Side-chain chemistry of a minibinder against an ArnR1-like protein

The starting design was a 67-residue minibinder that laid two helices and their connecting loop against an ArnR1-like winged helix-turn-helix domain-containing protein from Sulfolobaceae. All structures and binding outcomes here were computed rather than measured.

Target sequence: MRLPTLSVESSMTEIVSAKYKFLILLYQLGGEASWSEIFYKWRTSEISRYADELIAKGLVTDKWEKTKRIFQLTEKGNALVLKILEIENMVAQ

Starting design: SLEDIDLVNPTPEEEARLMAAASEPERRQFERLLELSRRIRRVFDAAWEEGDFDSLPAHVLEVLEQQ

In the binder's first helix, F44 sat among target M12, V16, Y20, I84 and I87, while W48 lay against target K19, Y20, E53, L54, K57 and L59. From the connecting loop, F53 reached target L59, K76 and L80, and D54 formed a salt bridge with target K83. The second helix ran along the target from K83 to V91. Mutations below always refer to the binder.

1. The first design carried Q29→Y/L33→T/I40→L in the first helix, where only I40 had a steady partner, target I15. Predicted affinity fell sharply relative to the start, which remained the running best. L40 still met target I15, T33 reached target L6 and Y29 grazed target T5 and L6, but binder P57 lost target E86. Added contacts did not ensure a better interface, and no single mutation could be blamed.

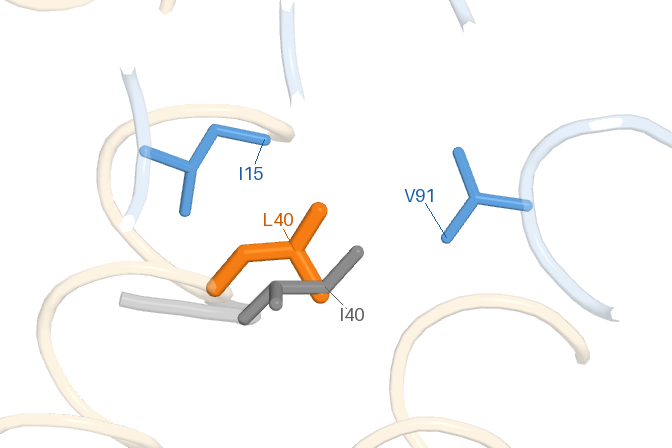
I40→L near target I15 and V91, with the old side chain gray, the new one orange and target residues blue. In every panel, a dashed line is a polar contact in that particular model; the text goes by what most predictions agree on, which may be fewer bonds.

2. E49→P replaced a glutamate late in the first helix that only brushed target K57. Relative to the running best, this design probably bound far worse, and it could not be placed reliably on the target. Proline lacks the amide hydrogen needed for helical hydrogen bonding, so it may have distorted the turn holding binder W48.

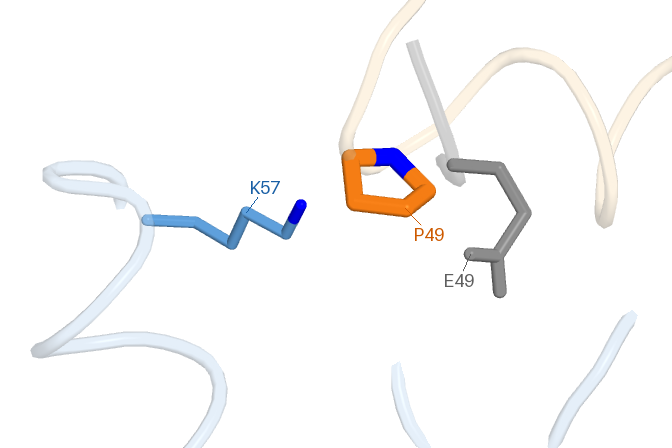
E49→P beside target K57, with the variant overlaid on the earlier design's pose.

3. V8→W/F53→V/P57→Q altered three regions. V8, in the opening loop, had touched target E14 and I15; F53 had covered target L59, K76 and L80; and P57, in the second helix, had met target K83, E86 and I87. The model estimated that binding was greatly diminished and found no dependable pose. Losing the aromatic ring at 53 was a plausible cause, but the mutations were not separated.

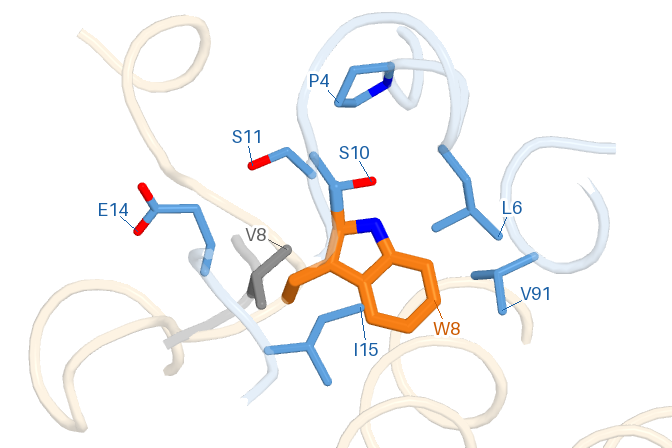
V8→W among target P4, L6, S10, S11, E14, I15 and V91.

4. S37→Q lengthened a first-helix residue that had scarcely reached target I15. Predicted affinity increased, and this design became the running best. Q37 rested against target I15, and binder N9 gained a hydrogen bond to the backbone of target E14, although the salt bridge to target K83 disappeared. Glutamine's methylene groups probably covered the isoleucine better than the short serine could.

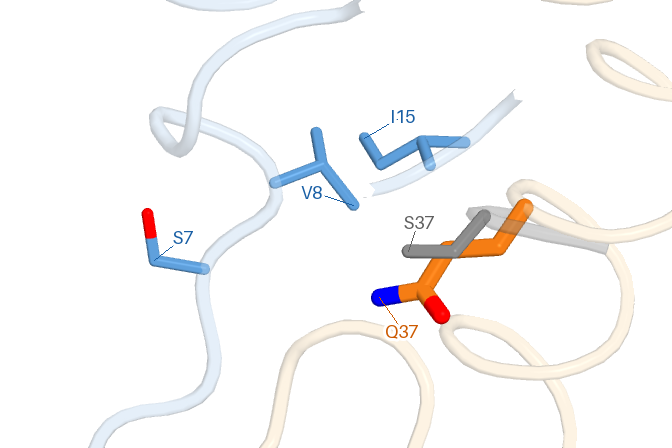
S37→Q with target S7, V8 and I15.

5. W48→F shrank the ring lying against target K19, Y20, E53, L54, K57 and L59. The design probably bound about as well as the running best, and tryptophan stayed. F48 lost target L59 but kept the other partners and its backbone hydrogen bond to target K57, to which the backbone of binder E49 now also bonded. A smaller aromatic ring apparently sufficed for this patch.

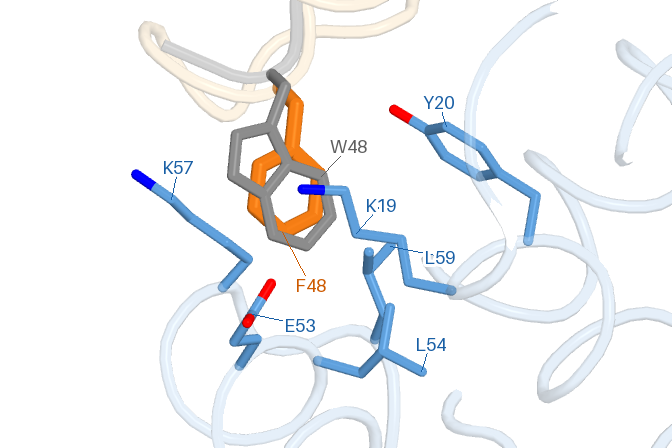
W48→F against target K19, Y20, E53, L54, K57 and L59.

6. L33→M exchanged a first-helix leucine that touched target L6 in the running best. The model estimated little change in binding, so leucine was retained. Methionine contacted target L3 instead, which suggested an even trade between hydrophobic contacts near the target's N-terminus.

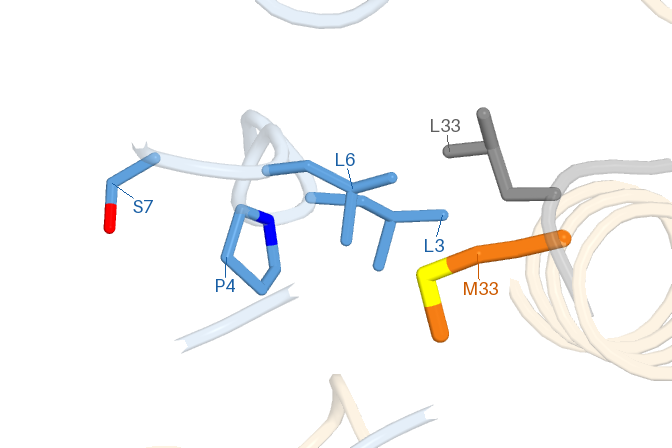
L33→M near target L3, P4, L6 and S7.

7. E26→K reversed the charge of a first-helix residue resting against target M1 and L3. Computed affinity stayed near that of the running best, and the mutation was not kept. K26 had no lasting partner, and binder L7 and V8 lost target L6 and S10, respectively. These peripheral contacts seemed to contribute little.

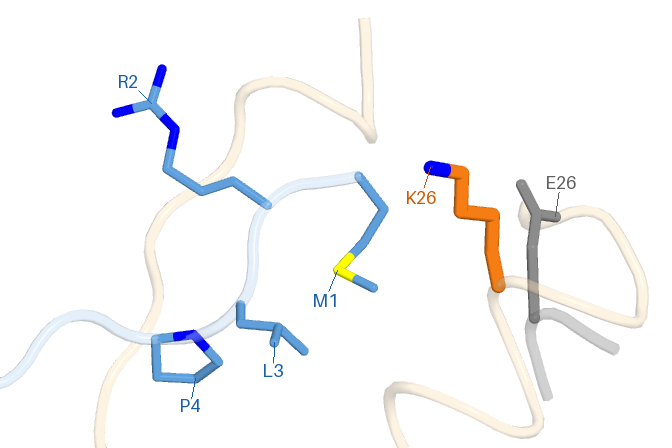
E26→K beside target M1, R2, L3 and P4.

8. F44→Y added a hydroxyl to the ring seated among target M12, V16, Y20, I84 and I87. Relative to the running best, the design probably bound far worse. Y44 lost target I87 while keeping the other neighbors, and new backbone hydrogen bonds to target Y20 and a restored salt bridge to target K83 did not compensate. The likely reason was that this largely nonpolar pocket accommodated neither the bulk nor the polarity of the hydroxyl well.

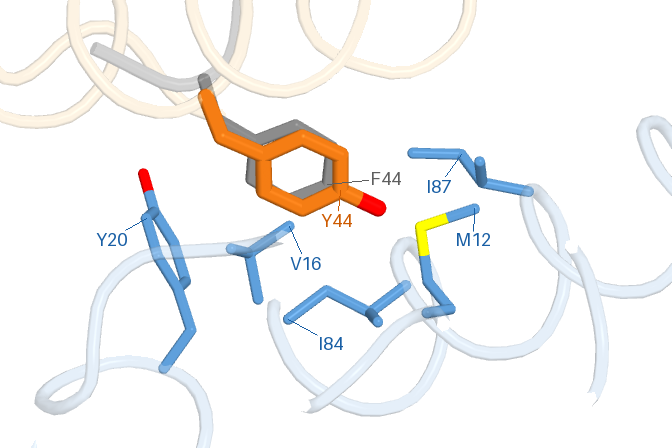
F44→Y among target M12, V16, Y20, I84 and I87.

9. In V8→E/W48→F/E49→P, the valine had touched target S10, E14 and I15, the tryptophan had covered the patch around target Y20 and L54, and the glutamate had grazed target K57. The model estimated a large loss of binding and gave no trustworthy pose. Since W48→F alone had been tolerated and E49→P alone had not, proline was the leading suspect.

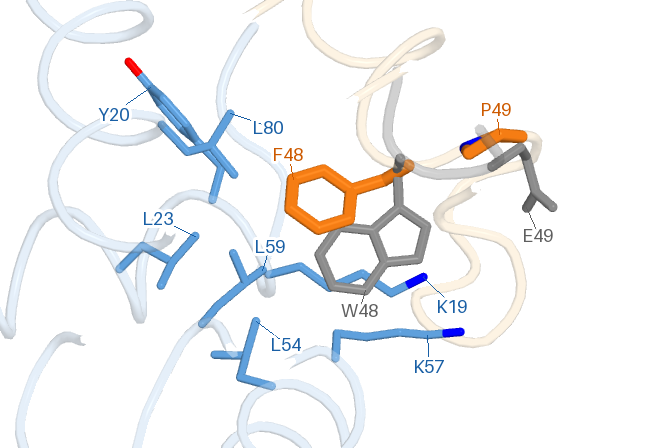
W48→F/E49→P with target K19, Y20, L23, L54, K57, L59 and L80.

10. V8→E/M19→E/P57→V changed the same loop valine, a first-helix methionine without a steady partner, and the proline facing target K83, E86 and I87. Predicted affinity increased, making this the running best. The pose shifted: E8 left the target, E19 stayed clear of it, and V57 kept proline's partners. Binder I40 and R41 now pressed against target I15, and the backbone of F44 hydrogen-bonded to target Y20, while binder N9 and G51 lost their bonds to target E14 and K76. Valine may have helped the helices settle differently, but the gain could be assigned only to the combination.

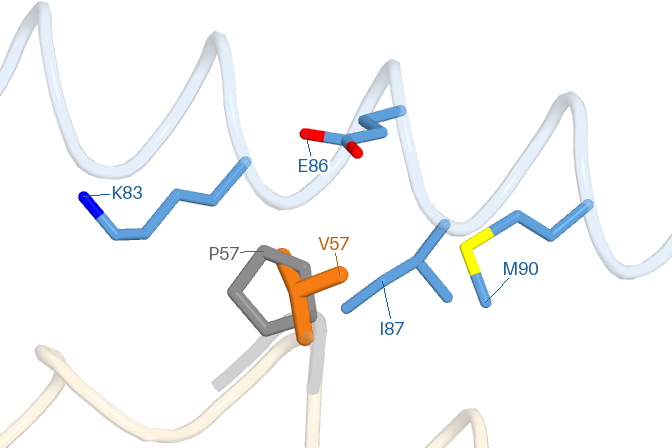
P57→V facing target K83, E86, I87 and M90.

11. W48→F/E49→P/V57→P changed the two residues beside target K57 and restored proline opposite target K83, E86 and I87. This design probably bound far worse than the running best, and its placement was uncertain. E49→P could have accounted for the loss by itself, so little was learned about reverting binder position 57.

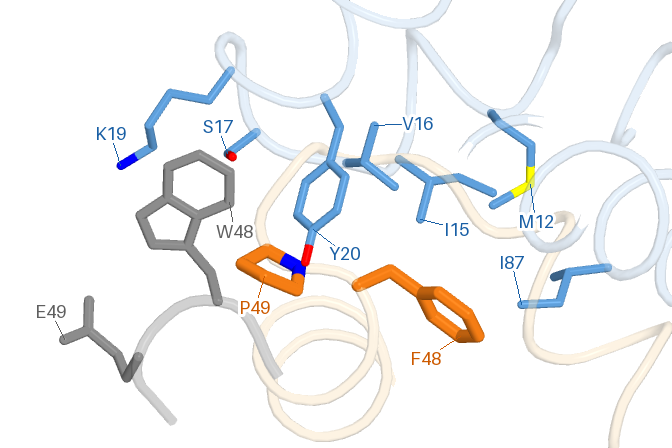
W48→F/E49→P overlaid on the earlier design's pose, with target residues including V16, K19 and Y20.

12. W48→F was tried alone in the shifted pose, where tryptophan still covered the patch around target Y20 and L54. The model estimated essentially unchanged binding, and the running best stood. Phenylalanine again gave up target L59, while the backbones of binder E49 and G51 bonded to target K57 and K76, perhaps offsetting the smaller ring.

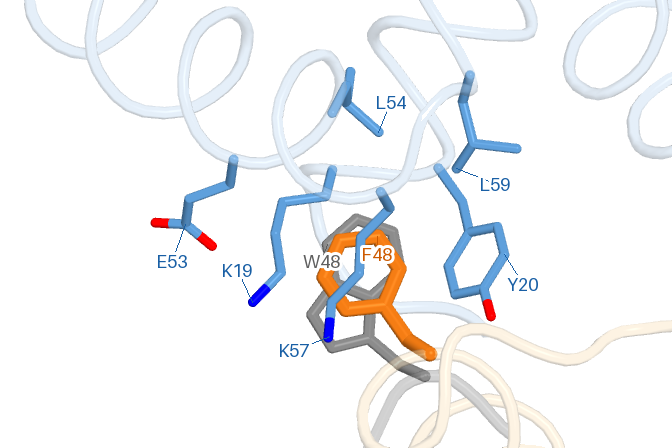
W48→F with target K19, Y20, E53, L54, K57 and L59.

13. E49→P/V57→P/E62→A replaced the glutamate skimming target K57, the valine against target K83, E86 and I87, and a second-helix glutamate with no regular contact. Predicted affinity dropped steeply from the running best. No reliable complex emerged from which to read contacts, but distortion of the first helix by P49 remained the simplest explanation.

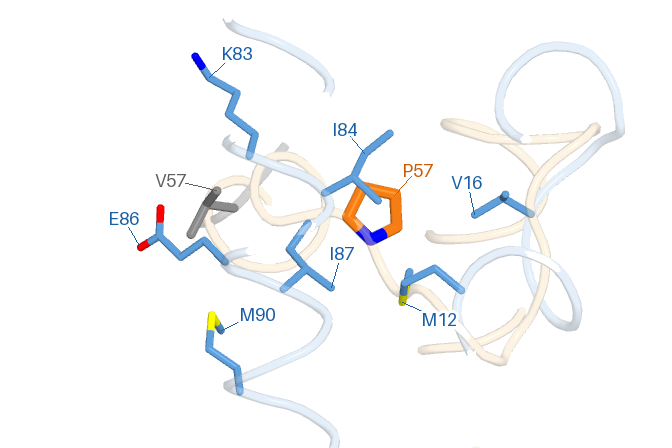
V57→P overlaid on the earlier design's pose, with target residues including K83, E86, I87 and M90.

14. D4→P/E49→P/H59→K spanned the opening loop and both helices. Of the old residues, only E49 had a target partner, its slight contact with K57. The design probably bound far worse than the running best and had no convincing pose. The effects at binder positions 4 and 59 could not be distinguished from that of the proline at 49.

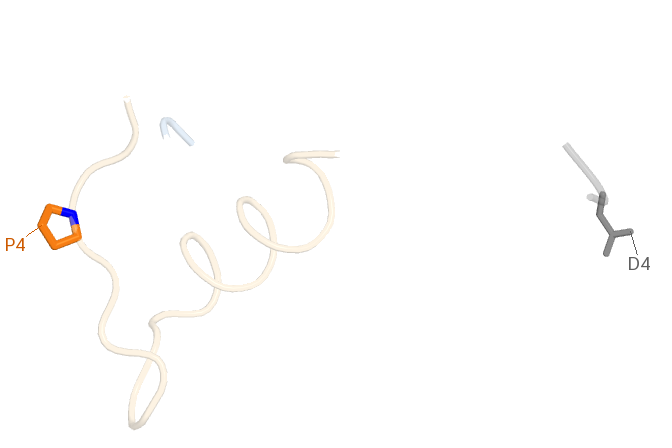
D4→P overlaid on the earlier design's pose, with no target residue near enough to draw.

15. E49→P was then made alone on the running best, again replacing the residue that grazed target K57. The model estimated greatly diminished binding and could not settle on a pose. With the same result on two backgrounds, a backbone effect seemed more likely than the loss of so light a side-chain contact.

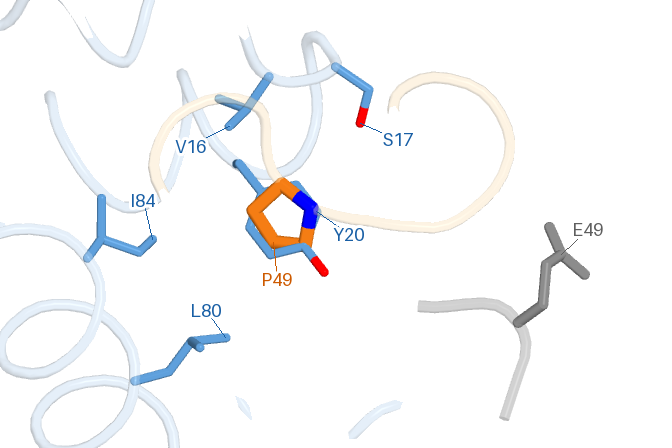
E49→P overlaid on the earlier design's pose, with target V16, S17, Y20, L80 and I84.

16. F30→L removed a first-helix ring that lay against target M1, L3 and P4. Predicted affinity was roughly maintained, and the running best kept phenylalanine. Leucine made no persistent contact, a further sign that packing against the target's N-terminal loop was probably dispensable.

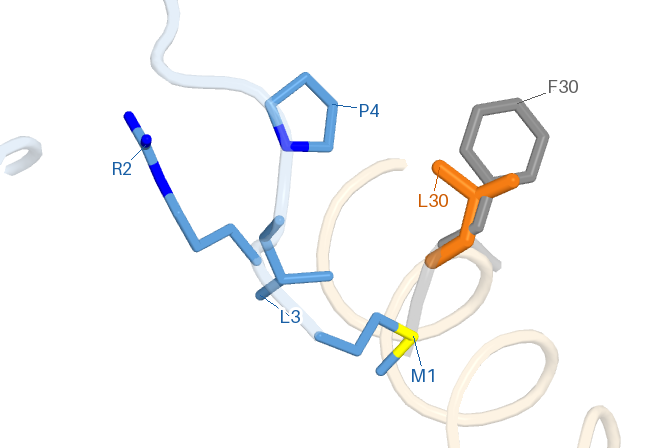
F30→L near target M1, R2, L3 and P4.

17. E26→D shortened a glutamate that no longer had a steady target partner. The design probably bound about the same as the running best and was not carried forward. Aspartate also stayed out of contact, so keeping the charge on a shorter side chain presumably left the interface undisturbed.

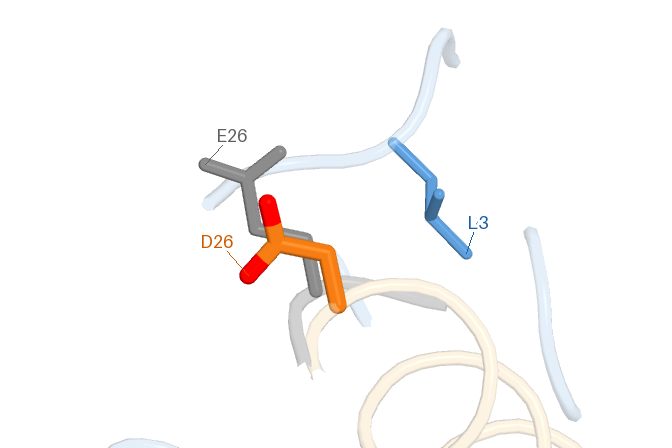
E26→D near target L3.

18. S23→A/R38→K/W48→F changed two first-helix residues outside the interface, along with the tryptophan over target Y20 and L54. The model estimated no appreciable change in binding, and the running best stood. A23 and K38 found no steady partners, while F48 kept all of tryptophan's, this time including target L59. The backbones of binder E49 and G51 again bonded to target K57 and K76, consistent with either ring serving here.

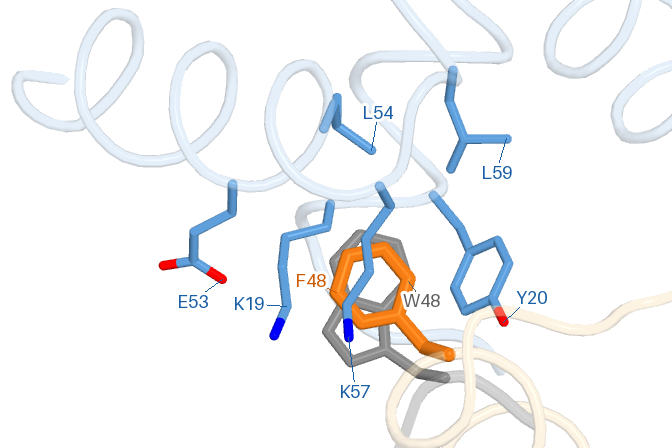
W48→F among target K19, Y20, E53, L54, K57 and L59.

The best overall was design 10, which carried V8→E/M19→E/S37→Q/P57→V relative to the start and was predicted to bind far better than it, with a confidently modelled interface.

Final design: SLEDIDLENPTPEEEARLEAAASEPERRQFERLLELQRRIRRVFDAAWEEGDFDSLVAHVLEVLEQQ

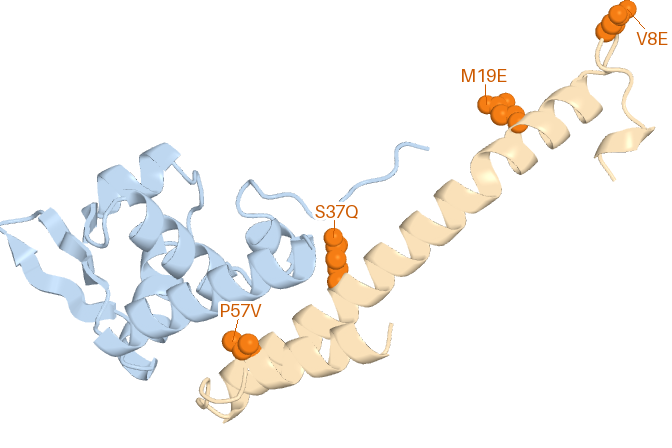
The final complex, with the target pale blue, the binder pale orange and side chains that differ from the start as orange spheres.

Against this target, the predictions favored an interface built on aromatic side chains at binder positions 44, 48 and 53. Position 44 called for phenylalanine rather than tyrosine in the pocket of target M12, V16, Y20, I84 and I87. Position 48 accepted tryptophan or phenylalanine against target Y20, L54 and the neighboring lysines. F53 covered target Y20, L59, K76 and L80, although its importance was never isolated.

Around that core, the predictions favored covering target I15, with glutamine rather than serine at binder position 37, alongside I40 and R41. The best design also presented a nonpolar second-helix face, with L56, V57 and V60 against target I87, and L61 and L64 against target M90. Contacts with the target's N-terminus and the salt bridge to target K83 appeared expendable. The clearest things to avoid for predicted binding were a hydroxyl on the ring at binder position 44 and a proline at 49, where a residue that hardly touched the target probably still had to keep the helix in shape.